The target is RNA polymerase II subunit Rpb5b from Giardia intestinalis.

Target sequence: MDSLALDHIARVHTVVLEMYRDRGYEMGPLEKQMGLSAEEVGRLIDDNVTNLRPLWFIITKGPVATAVVYSILPWVDASAAIGQYVDQEAVQKCLFVYFGGPAISCRSEHRVINDVEVDIHDFSQFLINPTKHRLVPKHTILSNTEKARVLAELRVTEAQIPLIQTSDPIMRWYDAKPGDLIRITRTSGSAGKHLYYRLCY

Starting minibinder: GLSEEEKEKIRKKLTELMEKGDIEGIKEVIKEYDDPDDKFEILRIIARIAGENPEKYPEEYMSKEFLEKVGLLEVVKEHLRNLFR

All structures and outcomes described here are computed predictions, and none has been measured in an experiment.

## Mutant 1: R44K/R48E/H79F

After R44K/R48E/H79F, the binder is predicted to show a large loss in affinity relative to its parent, the starting design. Binder Arg44, on helix 3, lies against target Pro74 and forms a salt bridge with target Asp77, whereas lysine only touches the aspartate. The new Glu48 brings a negative charge near that same aspartate, so repulsion is a plausible cause. Binder Phe79 gains packing against target Ile72 and Gly100, but the set is dropped.

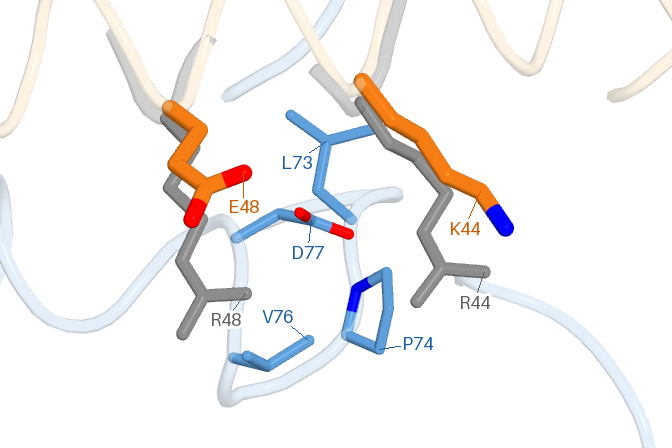
R44K and R48E, with old side chains in gray, new ones in orange, and target Leu73, Pro74, Val76 and Asp77 in blue. In every panel, a dashed line is a polar contact in that particular model; the text goes by what most predictions agree on, which may be fewer bonds.

## Mutant 2: L67Y/R81I

Here L67Y/R81I lowers predicted binding. On binder helix 4, Tyr67 meets target Thr50 just as leucine does. On helix 5, Ile81 keeps the contact with target Met1 but cannot replace the arginine's salt bridge to target Asp2. That lost charge pair is the likeliest explanation, although the tyrosine could contribute.

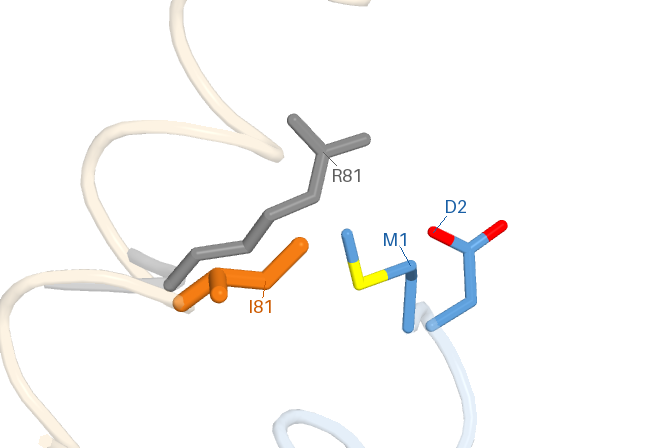
R81I beside target Met1 and Asp2.

## Mutant 3: R44E/R81Q

The computed outcome of R44E/R81Q is a less stable complex. Binder Glu44 still reaches target Pro74 and Asp77, but now sets like charges together. Binder Gln81 touches target Asp2 without a charge to pair with it. Both substitutions remove salt bridges to aspartates, so either could be responsible, and the starting design remains the parent.

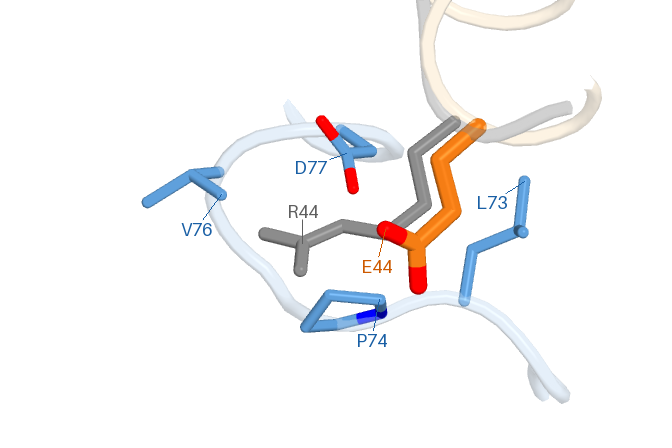
R44E with target Leu73, Pro74, Val76 and Asp77.

## Mutant 4: K9R/M62L

After K9R/M62L, the binder is expected to gain affinity, and this mutant becomes the parent. Binder position 9, on helix 1, has no steady target contact with either side chain. In a binder loop, Met62 has a backbone hydrogen bond with target Thr50, which Leu62 only grazes. Binder Arg81 adds packing against target Asp2, but the contacts do not really explain the gain.

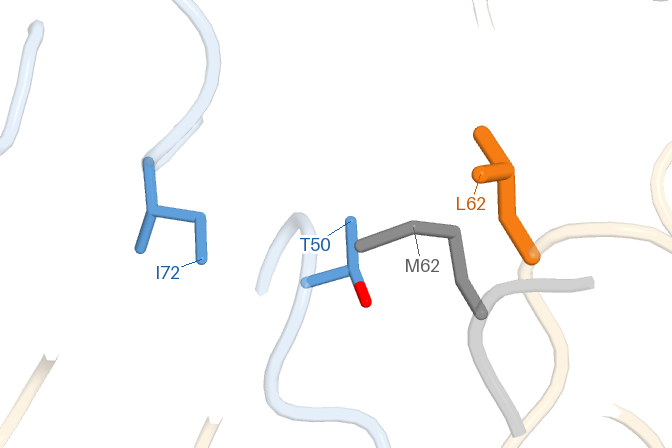
M62L near target Thr50 and Ile72.

## Mutant 5: S63K/L83R

Here S63K/L83R raises predicted binding, and both substitutions are carried forward. Binder Leu83 rests on target Phe99 and Gly100. The longer arginine instead hydrogen-bonds to the backbone of target Gly101, lies against Ala103 and Phe123, and forms a salt bridge with Asp122. Binder Lys63 reaches target Asp47, where serine only brushes target Asn48.

Each new positive charge thus meets an acidic residue, which probably helps. The pose also shifts, bringing binder Phe40 and Leu43 onto target Leu73 and breaking the salt bridge between binder Glu59 and target Arg53.

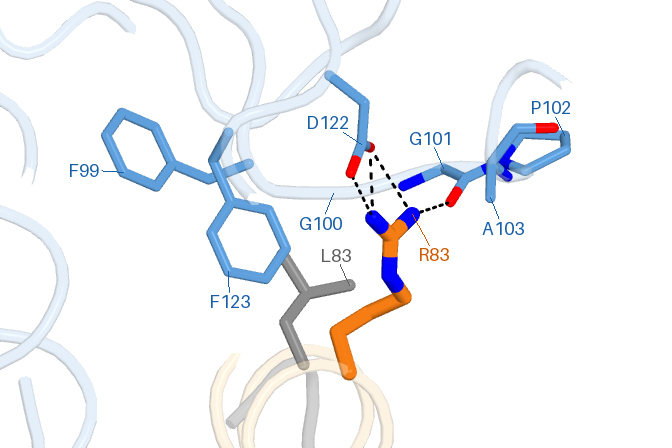
L83R among target Phe99, Gly100, Gly101, Ala103, Asp122 and Phe123.

## Mutant 6: E59M/L67E/F84Y

E59M/L67E/F84Y is predicted to destabilize the complex severely. The mutant has no reliable pose, so only the parent's contacts offer clues. There, binder Phe84 sits in a largely nonpolar pocket formed by target Leu4, Ala5, His8, Phe99 and Phe123, which may not accommodate an added hydroxyl. Binder Glu67 could also put an unwelcome charge near target Val49, while binder Glu59 has no steady contact to lose.

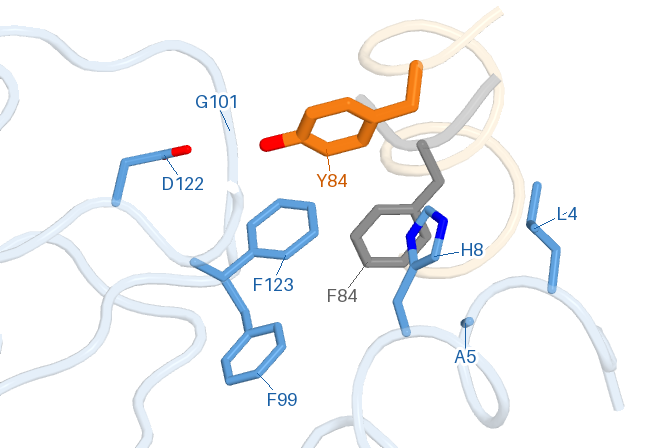
F84Y with target Leu4, Ala5, His8, Phe99 and Phe123.

## Mutant 7: K63L/R83L

After K63L/R83L, the modelled affinity falls far below the parent's. Binder Leu83 contacts target Phe99, Gly100, Gly101 and Phe123, but its side chain can supply neither the hydrogen bond to Gly101 nor the salt bridge to Asp122. Binder Leu63 lets go of target Asp47. Together with mutant 5, this suggests that hydrophobic packing cannot replace the polar contacts at one or both positions.

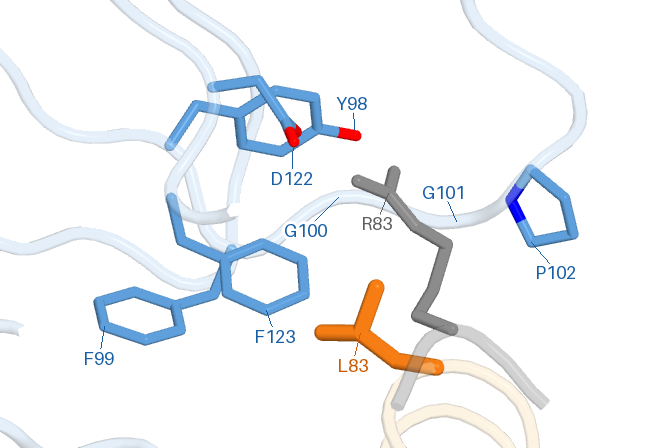
R83L beside target Phe99, Gly100, Gly101, Asp122 and Phe123.

## Mutant 8: A47M/R48M

Here A47M/R48M sharply lowers predicted binding. In this parent, binder Arg48 leans on target Val76 and forms a salt bridge with target Asp77, and methionine gives up both. Binder Met47 reaches target Thr50 and Leu73, but binder Leu43, Arg44 and Leu62 each lose packing. The extra bulk may disturb the seating of helix 3, compounding the lost charge.

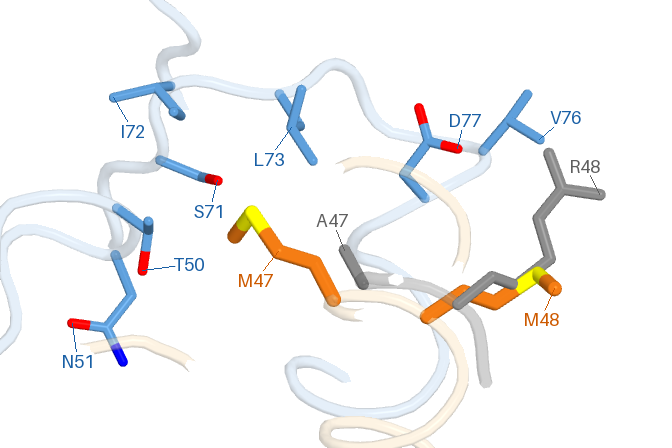
A47M and R48M with target Thr50, Leu73, Val76 and Asp77.

## Mutant 9: L67S/R83S

The predicted outcome of L67S/R83S is a much less stable complex, with no dependable placement of the binder. Serine at binder position 83 is short and uncharged, so it presumably forfeits the arginine's links to target Gly101, Asp122 and Phe123. Binder Leu67 only skims target Val49 and Thr50, though replacing it might also loosen the binder's own fold.

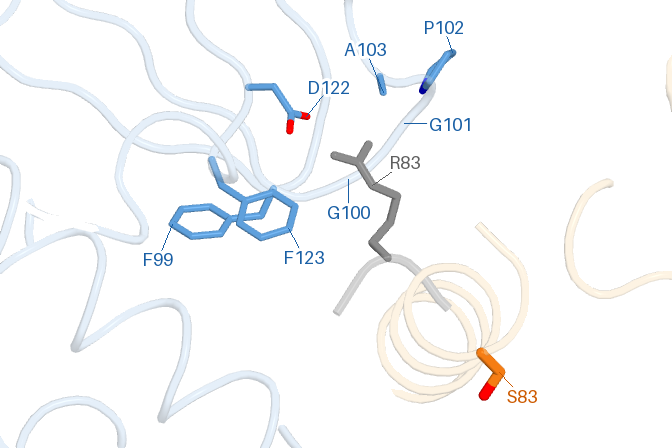
R83S laid onto the parent's pose, near target Gly101, Ala103, Asp122 and Phe123.

## Mutant 10: F40L/K63H

After F40L/K63H, the binder is expected to lose a great deal of affinity. Binder Phe40 spans target Leu73 and Gly101, whereas the smaller leucine makes no lasting contact. Binder His63 hydrogen-bonds to target Asn51 but abandons target Asp47. Binder Leu43 and Arg44 lose packing too, so a looser helix 3 and the missing lysine may both matter.

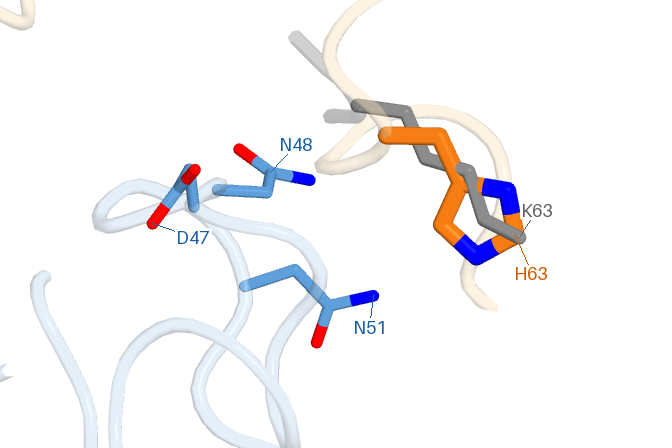
K63H with target Asp47, Asn48 and Asn51.

## Mutant 11: L80F/R81F

Here L80F/R81F greatly weakens computed binding. Binder Leu80 fits against target Ile72 and Phe99, while the bulkier phenylalanine retains only Ile72. Binder Phe81 hardly reaches target Asp2, and the salt bridge is gone. As in mutants 2 and 3, removing Arg81 accompanies a loss, though always alongside another substitution.

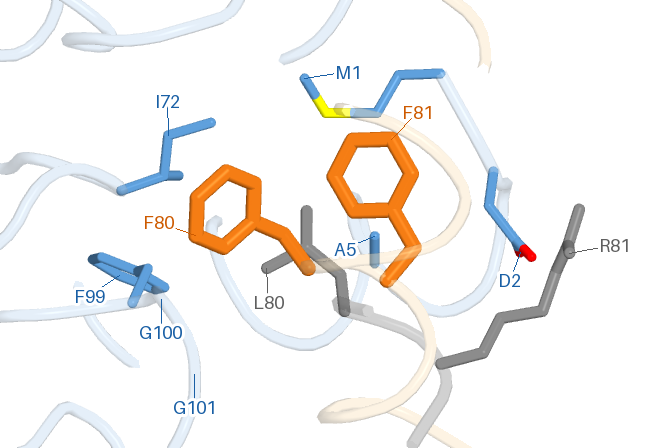
L80F and R81F near target Met1, Asp2, Ile72 and Phe99.

## Mutant 12: R44K/V76I

R44K/V76I strongly destabilizes the modelled complex. Binder Lys44 stays against target Pro74 and Asp77 without the salt bridge, and binder Ile76 contacts target Thr50 where valine contacts target Ile72. Elsewhere, new contacts form with target Asn48 and Arg53, while binder Phe40 leaves target Leu73 and binder Lys63 leaves target Asp47. The cost may lie in this wider rearrangement.

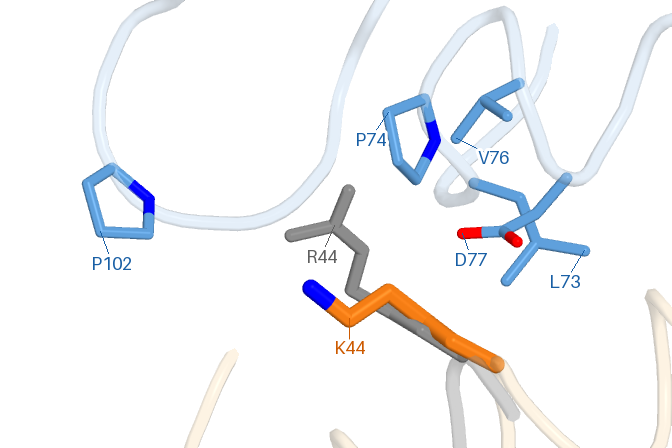
R44K beside target Leu73, Pro74, Val76 and Asp77.

## Mutant 13: R44K/K77D

After R44K/K77D, predicted affinity is about level with the parent, which is retained. Binder Lys44 again keeps its packing and loses the salt bridge to target Asp77. The binder's own new Asp77 largely withdraws from target Asp2, which the lysine touches. Lysine at 44 therefore seems tolerable, pointing to the accompanying substitutions, or the combinations, as the trouble in mutants 1 and 12.

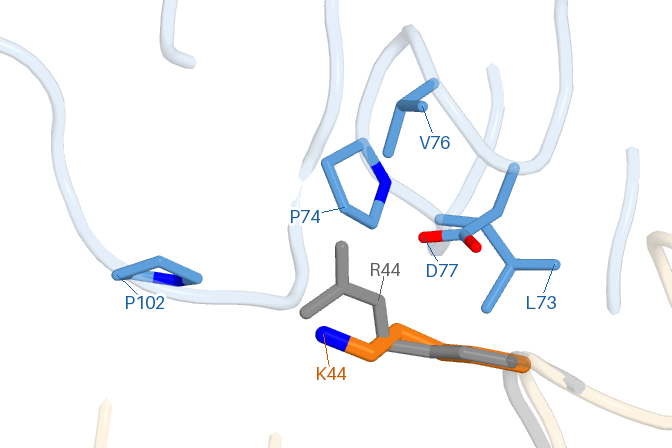
R44K with target Pro74, Asp77 and Pro102.

## Mutant 14: E52L/K63I

Here E52L/K63I cuts predicted binding steeply, and no trustworthy pose emerges. In the parent, binder Glu52 only grazes target Ala80, while binder Lys63 sits against target Asp47. A branched, nonpolar isoleucine is a poor partner for aspartate, which fits the other mutants lacking Lys63, but an effect of E52L cannot be excluded.

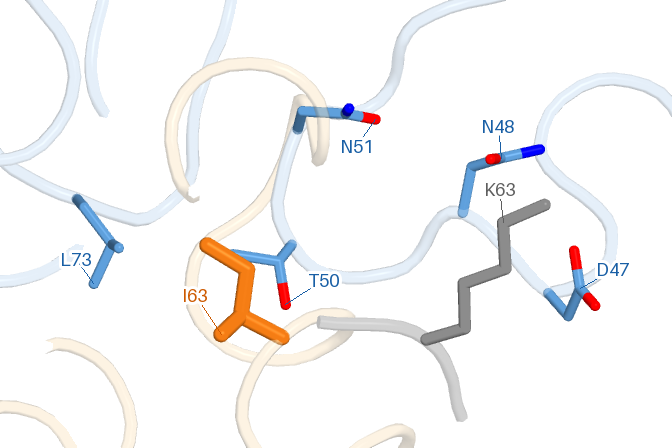
K63I laid onto the parent's pose, near target Asp47, Asn48 and Asn51.

## Mutant 15: K77I/F84L

The expected outcome of K77I/F84L is a less stable complex. Binder Leu84 keeps target Leu4, Ala5, His8 and Phe123 within reach but loses Phe99. Binder Ile77 gives up target Asp2 and only brushes Met1. Binder Leu62 and Val76 also lose packing, so the cost cannot be assigned to either substitution alone.

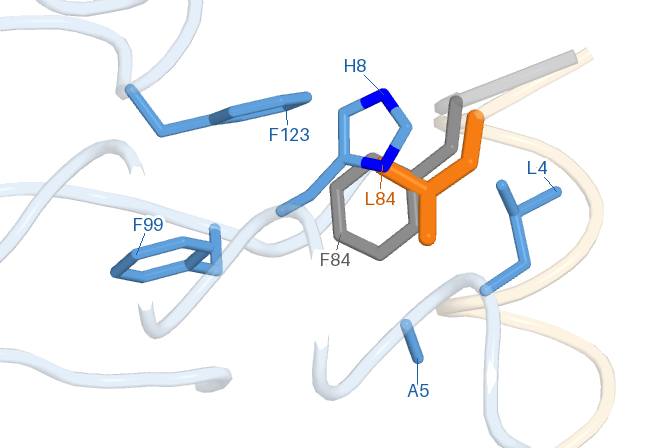
F84L among target Leu4, Ala5, His8, Phe99 and Phe123.

## Mutant 16: P36V/L62N/F84L

After P36V/L62N/F84L, the binder shows a predicted gain in affinity and becomes the new parent. Binder Leu62 already has a backbone hydrogen bond with target Thr50, but Asn62 pairs its backbone with those of target Val49 and Thr50 and also touches Asn51. Next door, binder Lys63 adds a hydrogen bond to target Asn48, suggesting a closer fit between the loops.

Binder Leu84 again occupies the pocket without reaching target Phe99, so that contact appears dispensable. Binder position 36, on helix 3, makes no steady target contact as proline or valine.

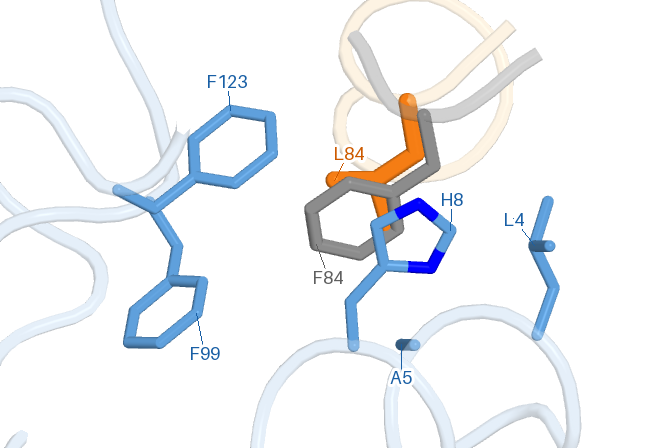
F84L facing target Leu4, Ala5, His8, Phe99 and Phe123.

## Mutant 17: R44A/L84K

Here R44A/L84K lowers modelled binding by a wide margin. Binder Ala44 loses target Pro74 and the salt bridge to target Asp77. Binder Lys84 keeps only target His8, leaving the nonpolar Leu4, Ala5 and Phe123. Burying a charge is costly, so lysine probably suits this pocket poorly, although the shortened side chain at 44 may share the blame.

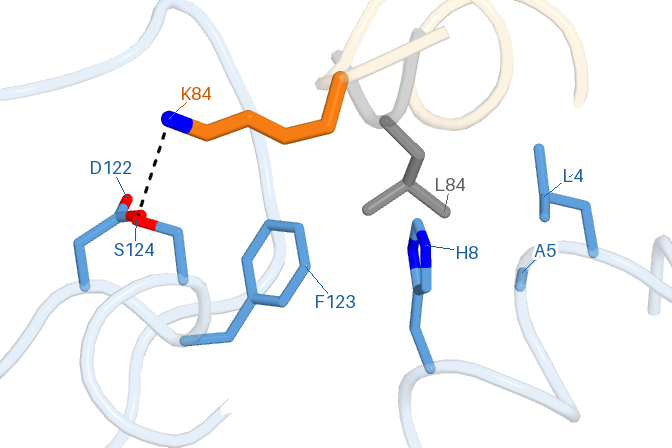
L84K with target Leu4, Ala5, His8 and Phe123.

## Mutant 18: N62L/L84F

N62L/L84F leaves the predicted stability of the complex about unchanged, and the parent stays. Binder Phe84 regains target Phe99, while binder Leu62 keeps a backbone hydrogen bond with target Thr50 but loses the one with Val49. These effects may be small or may cancel. This mutant differs from mutant 5 only by P36V, hinting that Val36 contributes to the gain in mutant 16 in a way the contacts do not explain.

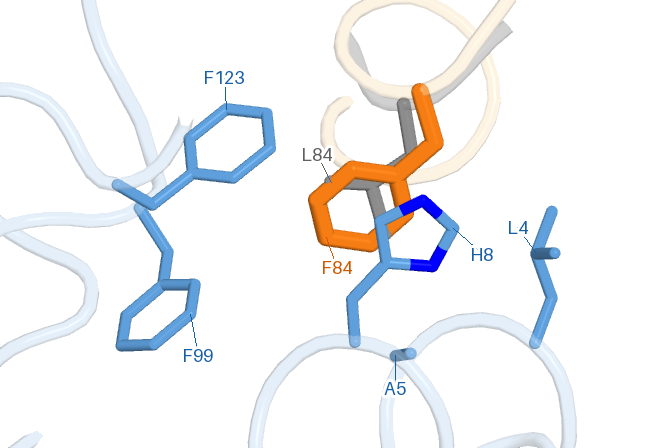
L84F among target Leu4, Ala5, His8, Phe99 and Phe123.

## What the target wants from a binder

The best design is mutant 16, which carries K9R/P36V/M62N/S63K/L83R/F84L relative to the start and is predicted to bind far better.

Final sequence: GLSEEEKERIRKKLTELMEKGDIEGIKEVIKEYDDVDDKFEILRIIARIAGENPEKYPEEYNKKEFLEKVGLLEVVKEHLRNRLR

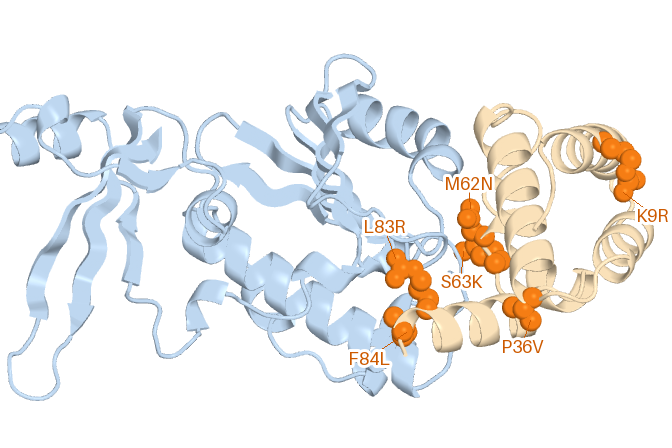
The final complex, with the target in pale blue, the binder in pale orange, and side chains that differ from the start as orange spheres.

The predictions favor positive side chains opposite the target's aspartates: binder Arg83 at Asp122, Lys63 at Asp47, Arg81 at Asp2 and Arg44 at Asp77. Arginine seems especially suited to position 83, where it also hydrogen-bonds to the target backbone, while position 44 can tolerate lysine.

They also favor well-fitted nonpolar packing, with binder Phe40, Leu43 and Leu80 covering the patch formed by target Ile72, Leu73 and Phe99. Either leucine or phenylalanine at binder position 84 fills the pocket beside target Leu4 and Phe123. Binder position 62 meets the target's Thr50 loop through backbone hydrogen bonding and accepts asparagine or leucine.

Because the substitutions come in groups, the warnings are inferences. The predictions disfavor acidic residues facing target Asp77, uncharged replacements at binder positions 63, 81 and 83, and lysine or tyrosine at 84. They also argue against shrinking binder Phe40 or adding bulk at binder positions 47, 76 and 80.